# Nanobody design review: nucleotidyltransferase domain-containing protein

The target was a nucleotidyltransferase domain-containing protein from Pseudomonadota.

Target sequence: MIDVTPSELSLVQTILHAGLPPAHVFVFGSRSKGTAKPASDLDLAVDAGAALNFDVMAHLAAAFEEAPLPYNIDIVDLNAISPEFRALIDAHKIALPGFE

Starting nanobody, numbered sequentially rather than by an antibody scheme: EVQLVESGGGVVQPGGSLRLSCAASGFDFRRILMYWYRQAAGIERELIASILKEELATYVKSVKGRFTISRDNSENTMYLQMNSLRAEDTGLYYCAKDPNLFGNVIVIVENAIDYWGQGTLVTVSS

Computed backbone of the complex, before any changes:
Amino acid sequence: MIDVTPSELSLVQTILHAGLPPAHVFVFGSRSKGTAKPASDLDLAVDAGAALNFDVMAHLAAAFEEAPLPYNIDIVDLNAISPEFRALIDAHKIALPGFE
Amino acid sequence: EVQLVESGGGVVQPGGSLRLSCAASGFDFRRILMYWYRQAAGIERELIASILKEELATYVKSVKGRFTISRDNSENTMYLQMNSLRAEDTGLYYCAKDPNLFGNVIVIVENAIDYWGQGTLVTVSS
């Protein structure tokens, strides 16, 4: 279970649908493990089949910066990290609803 | 101002241990992918270990099982515990960080290093 409110989830989904190419998106870190505090980051891992380009990253960052979310967003590009790091994230990740 | 300051280097015999520290300031330390690199004479800098968050750590084959990377986000400090040291571990050890590209949103891309420390020398000799 992903530790975010329904309104937070809806906003995140809206931003990601608007900004990403077709992609699988996962939550990892404290909000996937049930150890999150109110100000904990939301850690997202994105697999768009290829590395995200700078323009996509910049547009996502701008949208999340303006969003009324109570925490920071960290995005890991699963196609831009080593297989070793990917394996560590894969062990604990949970699919974001709507991005399976 | 970003600062990365390494310490803890020294001279040690083969089989010995050292603990390196990297004190960080001027950025949001807890969210950034951090690295240890080393440089031996006549060789380009080589990655030896990486850490994201408190628990996601990777190592190159030559140090796996002997070195442990860790971080203390409350003290803005990264560590490298080096055990079973060998002569080939001799070199200048650097900490390094990836950039914080987008303010309060961080996009993590490995090996985008934007800042290096000054290095701390480790000499393993009998």
């Amino acid at each position: 279970m992903i530790d975010v409110t329904p309104s937070e989830l809806s906003l995140v989904q809206t931003i990601l649908h608007a900004g990403l190419p077709p992609a699988h998106v996962f939550v990892f870190g404290s909000r996937s493990k049930g150890t999150a505090k109110p100000a904990s980051d939301l850690d997202l891992a994105v697999d768009a089949g290829a590395a995200l380009n700078f323009d996509v990253m910049a547009h996502l960052a701008a949208a999340f910066e303006e969003a009324p979310l109570p925490y920071n967003i960290d995005i890991v590009d699963l196609n831009a990290i080593s297989p070793e790091f990917r394996a560590l994230i894969d062990a604990h990740k949970i699919a974001l609803p709507g991005f399976e | 101002e970003v600062q990365l300051v390494e310490s803890g280097g020294g001279v040690v015999q083969p089989g010995g241990s050292l603990r390196l520290s990297c004190a960080a300031s001027g950025f949001d330390f807890r969210r950034i992918l951090m690295y240890w690199y080393r440089q031996a004479a006549g060789i380009e800098r080589e990655l030896i270990a990486s850490i994201l968050k408190e628990e996601l750590a990777t190592y190159v084959k030559s140090v796996k099982g002997r070195f442990t990377i860790s971080r203390d986000n409350s003290e803005n400090t990264m560590y490298l515990q080096m055990n079973s040291l060998r002569a080939e571990d001799t070199g200048l050890y650097y900490c390094a960080k990836d950039p914080n590209l987008f303010g309060n949103v961080i996009v993590i891309v490995e090996n985008a290093i934007d800042y290096w420390g000054q290095g701390t020398l480790v000499t393993v000799s009998s």

All structures and binding changes described here were predicted by a model, not measured.

## Round 1: N104S and V109G

In the binder's CDR3, Asn104 grazed target Glu65, Asn72 and Ile73, while Val109 rested against target Ala80. With N104S and V109G in place, predicted binding fell, and the starting design remained the template. The variant could not be placed reliably. Glycine may have loosened the loop, but neither mutation was tested alone.

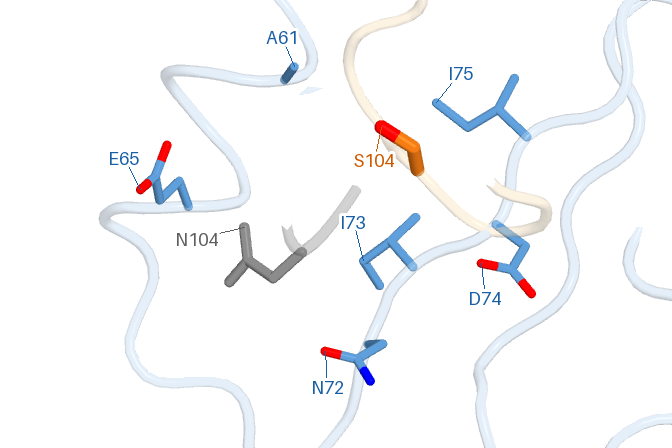
N104S overlaid on the template's pose near target Glu65, Asn72 and Ile73, with the old side chain gray, the new one orange and target residues blue. Dashes in these pictures mark polar contacts in a single prediction; the discussion ignores those that don't recur across predictions.

## Round 2: V107D

Val107 in CDR3 lay against target Met57. Adding V107D was predicted to weaken binding. No dependable pose emerged, possibly because a carboxylate is costly to bury against methionine.

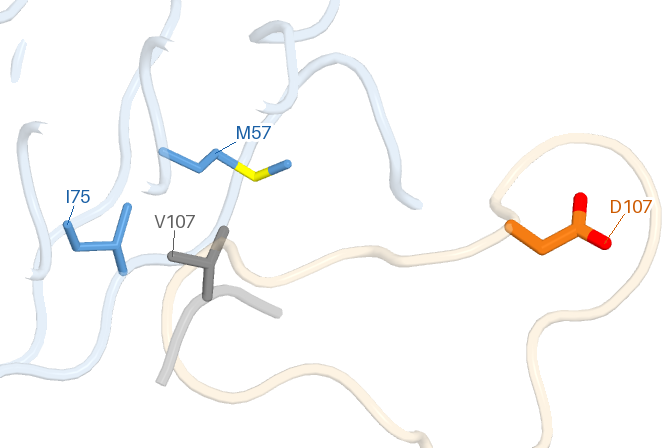
V107D overlaid on the template's pose near target Met57 and Ile75.

## Round 3: V105I

Val105 in CDR3 touched Ala61 and Phe64 on a target helix. Modelled binding after V105I was about the same, so the template kept valine. Isoleucine also reached target Ile73 and Ile75, suggesting room for a larger side chain, though the added contacts brought no clear benefit.

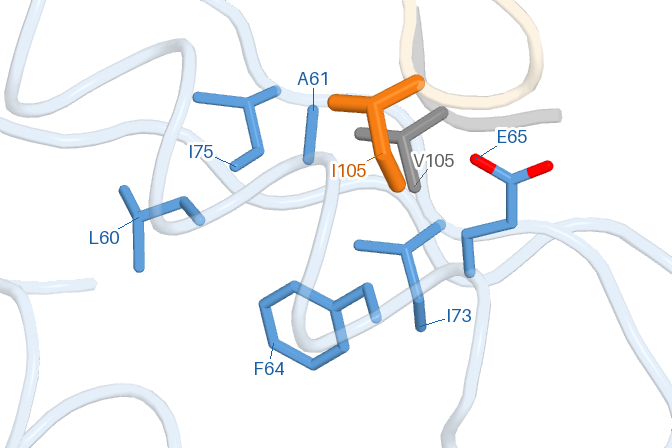
V105I among target Ala61, Phe64, Ile73 and Ile75.

## Round 4: R30N and L33S

In CDR1, Arg30 formed a salt bridge with target Asp41, and Leu33 touched target Phe85. In predicted binding, R30N with L33S was a large step backward from the template. The pose was uncertain. Losing the charge pair, the nonpolar contact or both could have been responsible.

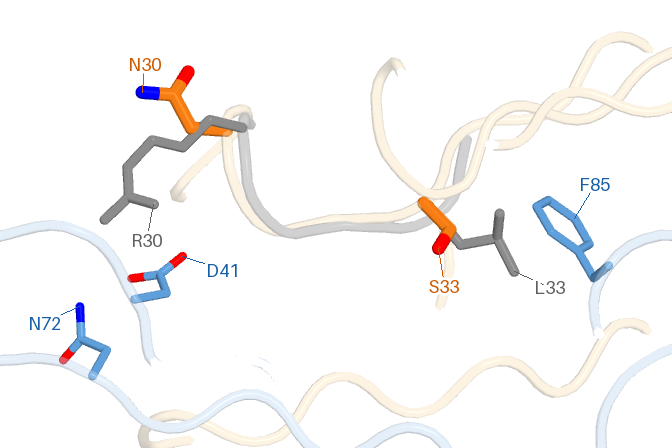
R30N and L33S overlaid on the template's pose near target Asp41 and Phe85.

## Round 5: L33I and I108P

Binder Leu33 touched target Phe85, while Ile108 in CDR3 lay against target Val76 and made backbone hydrogen bonds with Ile75 and Asp77. With L33I and I108P applied, expected binding was reduced. No reliable complex emerged. Proline lacks an amide hydrogen and may have disrupted the strand pairing, though L33I could also have contributed.

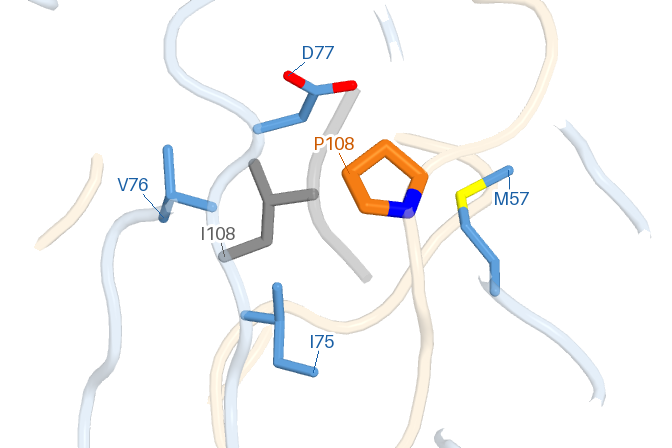
I108P overlaid on the template's pose near target Ile75, Val76 and Asp77.

## Round 6: L52V and L56T

In CDR2, Leu52 contacted target Phe85, and Leu56 met target Phe28, Phe85 and Leu88. With L52V and L56T in place, predicted binding fell sharply. The binder's placement was uncertain, but the shorter side chains plausibly covered this hydrophobic patch less well.

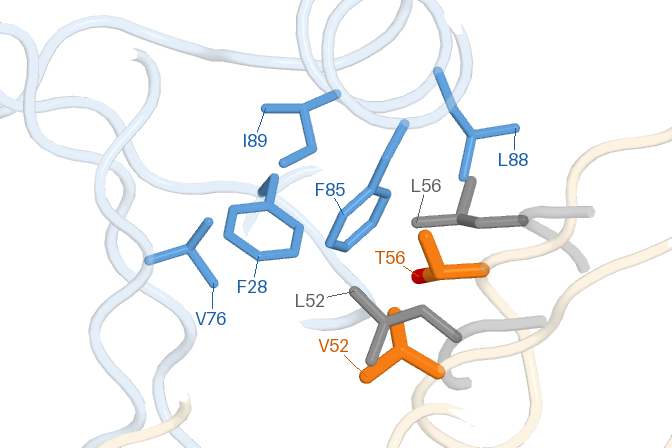
L52V and L56T near target Phe28, Phe85 and Leu88.

## Round 7: V109Y

Binder Val109 sat against Ala80 in a target loop. Adding V109Y was predicted to make little difference, and it was not kept. Tyrosine found no consistent partner, suggesting that the contact with target Ala80 contributed little.

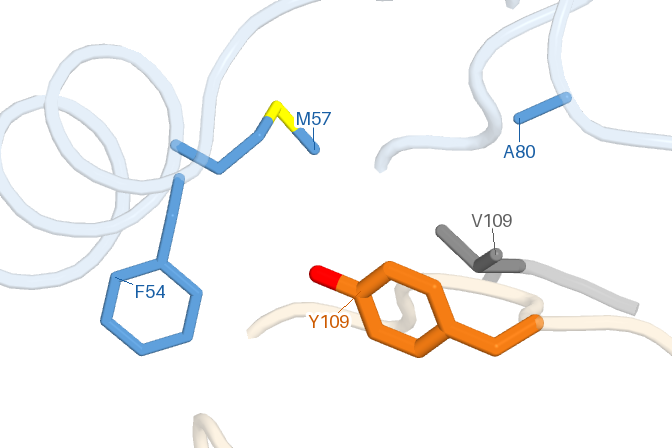
V109Y near target Phe54, Met57 and Ala80.

## Round 8: T58S and I108D

Thr58 in CDR2 touched target Glu84 and Phe85, while binder Ile108 paired with the target strand and covered its Val76. Computed binding after T58S and I108D was far weaker. There was no trustworthy pose. Aspartate probably suited neither the strand nor its nonpolar surface, but its effect could not be separated from the loss of threonine's methyl group.

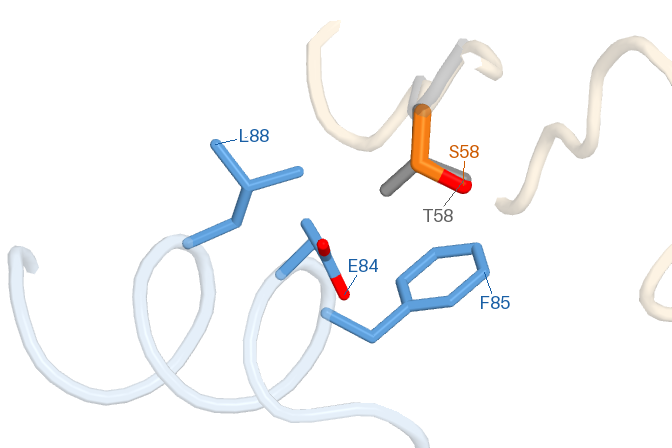
T58S overlaid on the template's pose near target Glu84, Phe85 and Leu88.

## Round 9: D28T and L56I

Asp28 in CDR1 had no stable partner on the target, whereas binder Leu56 met target Phe28, Phe85 and Leu88. In predicted binding, D28T with L56I was neither a gain nor a loss, and the template stood. Thr28 remained unengaged. Ile56 additionally reached target Ile89, while binder Ser50 lost target Phe85, perhaps an even trade.

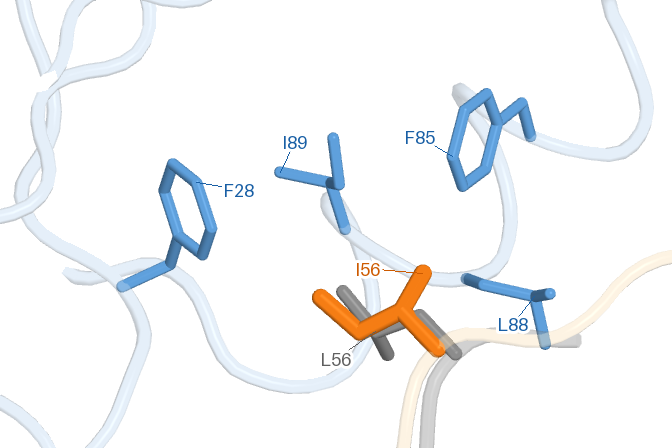
L56I among target Phe28, Phe85, Leu88 and Ile89.

## Round 10: L56F and I106V

Binder Leu56 lay on target Phe28, Phe85 and Leu88, and Ile106 in CDR3 paired its backbone with target Ile73 and Ile75. With L56F and I106V applied, modelled binding was enhanced, and this variant became the template. Both positions kept their partners. An aromatic ring may have filled the phenylalanine-rich patch better, although this round did not separate the mutations.

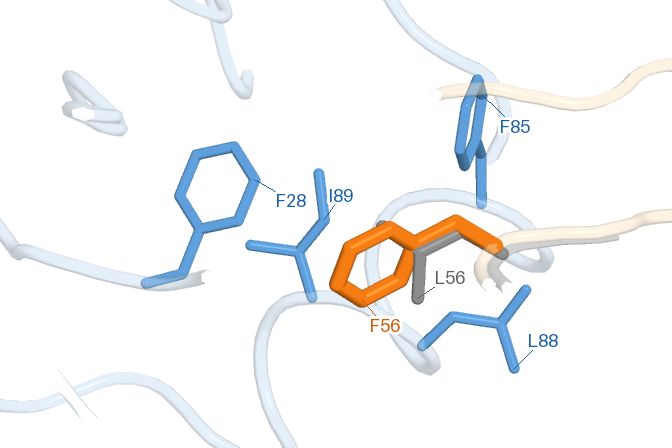
L56F among target Phe28, Phe85, Leu88 and Ile89.

## Round 11: L33K and I108Y

Binder Leu33 touched target Phe85, and binder Ile108 ran along target Ile75, Val76 and Asp77. With L33K and I108Y in place, predicted binding fell. Lys33 still touched target Phe85, while Tyr108 gained a hydrogen bond to target Asp74 but lost the backbone bond to Asp77. Neighboring CDR3 contacts shifted, and Glu110 lost a hydrogen bond to target Ser82. Tyrosine may have displaced the loop, or lysine's charge may have been poorly accommodated.

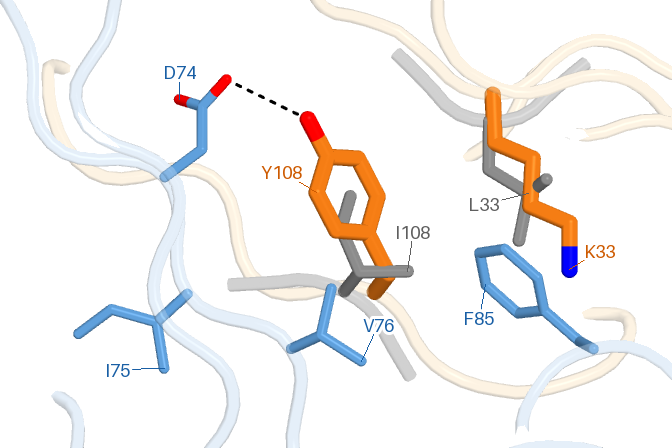
L33K and I108Y near target Asp74, Val76 and Phe85.

## Round 12: L52Y

Binder Leu52 contacted target Phe85. Adding L52Y was predicted to tighten binding, and it joined the template. Tyrosine reached target Phe28 and Val76 as well, although binder Glu110 lost contact with Phe85. The ring probably covered more of the hydrophobic patch than leucine could.

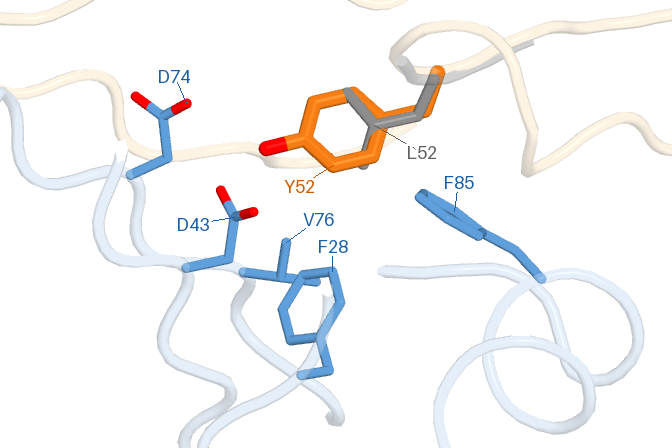
L52Y among target Phe28, Val76 and Phe85.

## Round 13: R31N

Arg31 in CDR1 touched target Asn72, hydrogen-bonded to the Ile73 backbone and formed a salt bridge with Asp74. Predicted binding after R31N was far weaker. Asparagine hydrogen-bonded to target Asp41 and Asp74, but CDR3 lost backbone bonds to target Ile73 and Asp77, and binder Phe56 lost target Ile89. A short, neutral side chain apparently could not replace arginine's charge and reach at this acidic site.

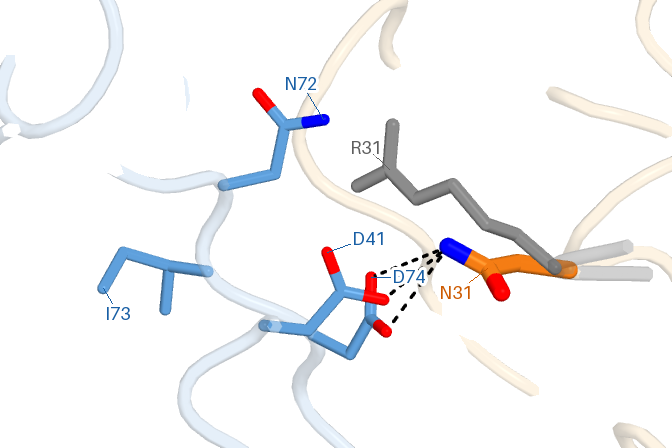
R31N near target Asp41, Asn72, Ile73 and Asp74.

## Round 14: F56L

In the template, Phe56 contacted target Phe28, Phe85, Leu88 and Ile89. In computed binding, F56L was a step backward. Leucine no longer reached target Ile89. This lone reversion supported a contribution from phenylalanine in round 10, probably through fuller packing.

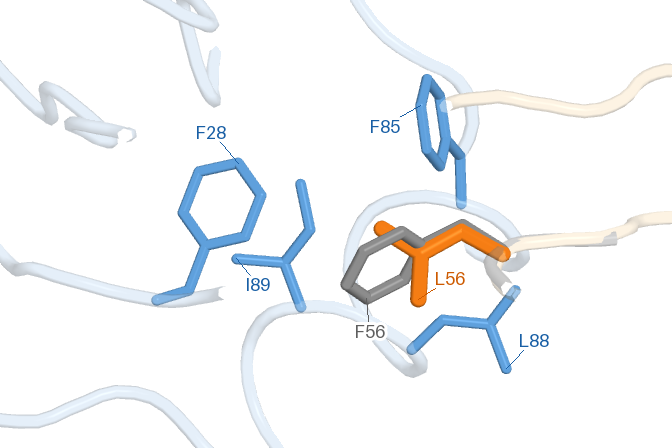
F56L among target Phe28, Phe85, Leu88 and Ile89.

## Round 15: V106R

Binder Val106 made backbone hydrogen bonds with target Ile73 and Ile75. With V106R applied, expected binding was reduced. Arginine kept those bonds and touched target Asp74 without forming a salt bridge. Binder Tyr52 gained a hydrogen bond to that aspartate, while binder Leu33 lost target Phe85. A β-branched residue may have held the strand's shape better.

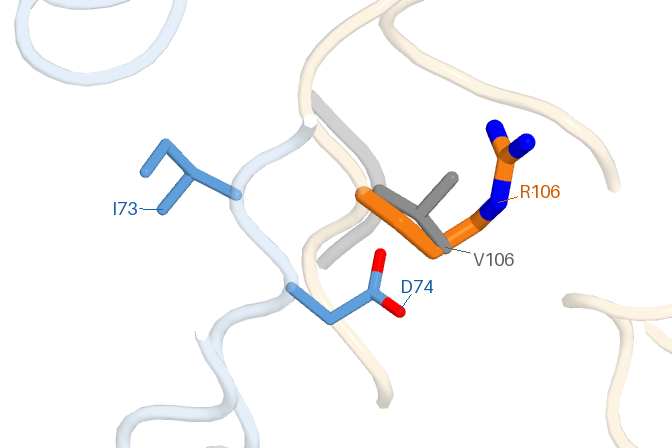
V106R beside target Ile73 and Asp74.

## Round 16: Y52K and F56L

Binder Tyr52 covered target Phe28, Val76 and Phe85, and binder Phe56 extended that coverage to target Leu88 and Ile89. With Y52K and F56L in place, predicted binding dropped steeply. The model settled on no reliable pose. The loss exceeded that of F56L alone, suggesting a further cost from putting a charge on the nonpolar patch.

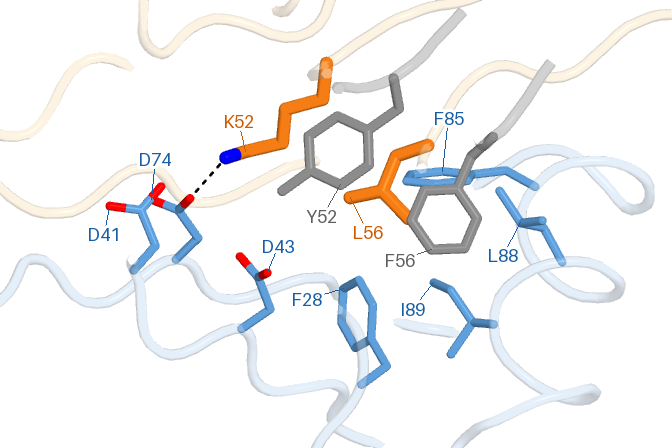
Y52K and F56L overlaid on the template's pose near target Phe28, Phe85 and Leu88.

## Round 17: V105M and V109I

Binder Val105 and Val109 touched target Ala61 and Ala80, respectively. Adding V105M and V109I was predicted to tighten binding, and both entered the template. Met105 contacted target Leu60, Ala61, Phe64 and Ile75, while Ile109 added target Met57. Binder Asn104 and Val106 gained hydrogen bonds to target Ala61 and Asp74, respectively, as Arg31 and Val106 lost theirs to target Ile73. Fuller packing between the target's helix and strand probably helped, though neither mutation could be credited alone.

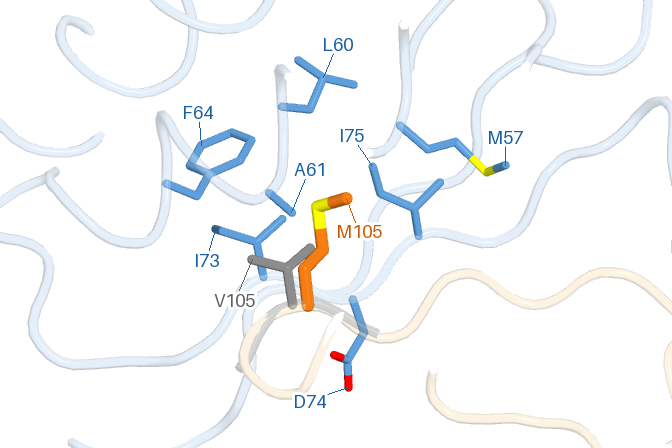
V105M among target Leu60, Ala61, Phe64 and Ile75.

## Round 18: V106K

Binder Val106 lay against target Asp74, its backbone hydrogen-bonded to that residue and to Ile75. Modelled binding after V106K was much weaker. Lysine paired its backbone with target Ile73 and Ile75 and touched Asp74, again without a salt bridge. Binder Asn104 lost its bond to target Ala61, and binder Ile108 lost a contact with target Phe85. As with arginine, a long, charged side chain may have unsettled the loop.

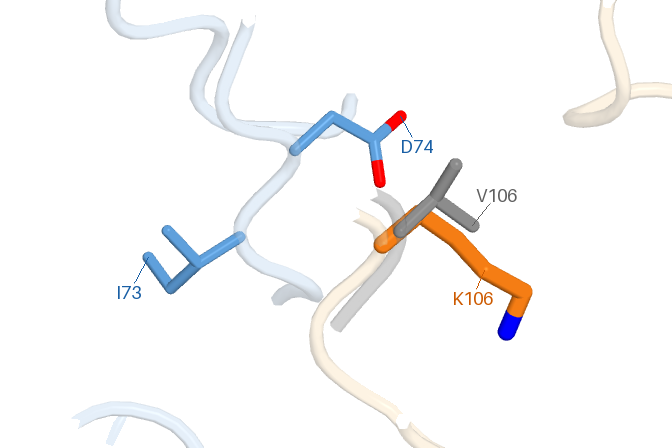
V106K beside target Ile73 and Asp74.

## Round 19: Y52L and F56H

Binder Tyr52 and Phe56 shared the patch around target Phe28 and Phe85. In predicted binding, Y52L with F56H was a major step backward from the template. The variant's pose was unresolved. Leucine undid the change from round 12, and the more polar histidine probably substituted poorly for phenylalanine.

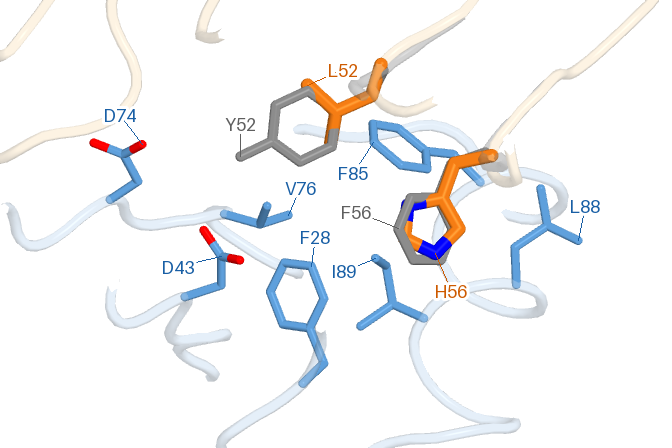
Y52L and F56H overlaid on the template's pose near target Phe28, Val76, Phe85 and Leu88.

## The final design

The best design came from round 17 and carried L52Y, L56F, V105M, I106V and V109I. Its predicted binding was far better than the starting nanobody's, and its interface was modelled with confidence.

Final sequence: EVQLVESGGGVVQPGGSLRLSCAASGFDFRRILMYWYRQAAGIERELIASIYKEEFATYVKSVKGRFTISRDNSENTMYLQMNSLRAEDTGLYYCAKDPNLFGNMVVIIENAIDYWGQGTLVTVSS

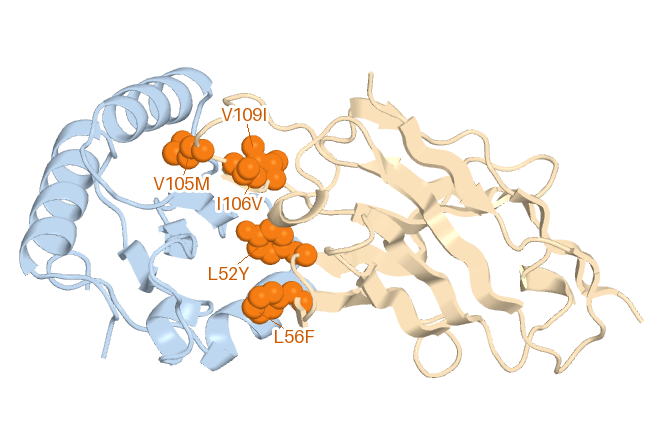
The final complex, with the target pale blue, the binder pale orange and side chains that differ from the start as orange spheres.

## What this target wants from a binder

The predictions favored aromatic side chains, Tyr52 and Phe56, over the hydrophobic patch of target Phe28, Val76, Phe85, Leu88 and Ile89. Leucine did less well at either position. Binder Leu33 and Thr58 also bordered target Phe85, but were changed only alongside other residues.

Along the target strand from Ile73 to Asp77, the predictions favored backbone pairing by CDR3, with nonpolar, β-branched residues at binder positions 106 to 108. Met105 and Ile109 together extended the packing onto the neighboring target helix.

Positive charge suited target Asp41, Asp43 and Asp74 when it came from binder Arg30, Arg31 and Lys53, with the clearest evidence for Arg31. Binder Lys53, Glu55, Phe102 and Glu110 held contacts in both the starting and final models but were never varied.

The predictions argued against trading binder Arg31 for a short neutral residue, placing a long basic residue at 106 despite the nearby aspartate, or putting an acid at 107. With less certainty, because the mutations came in pairs, they also disfavored small or more polar replacements at 33, 52 and 56, proline, aspartate or tyrosine at 108, and glycine at 109.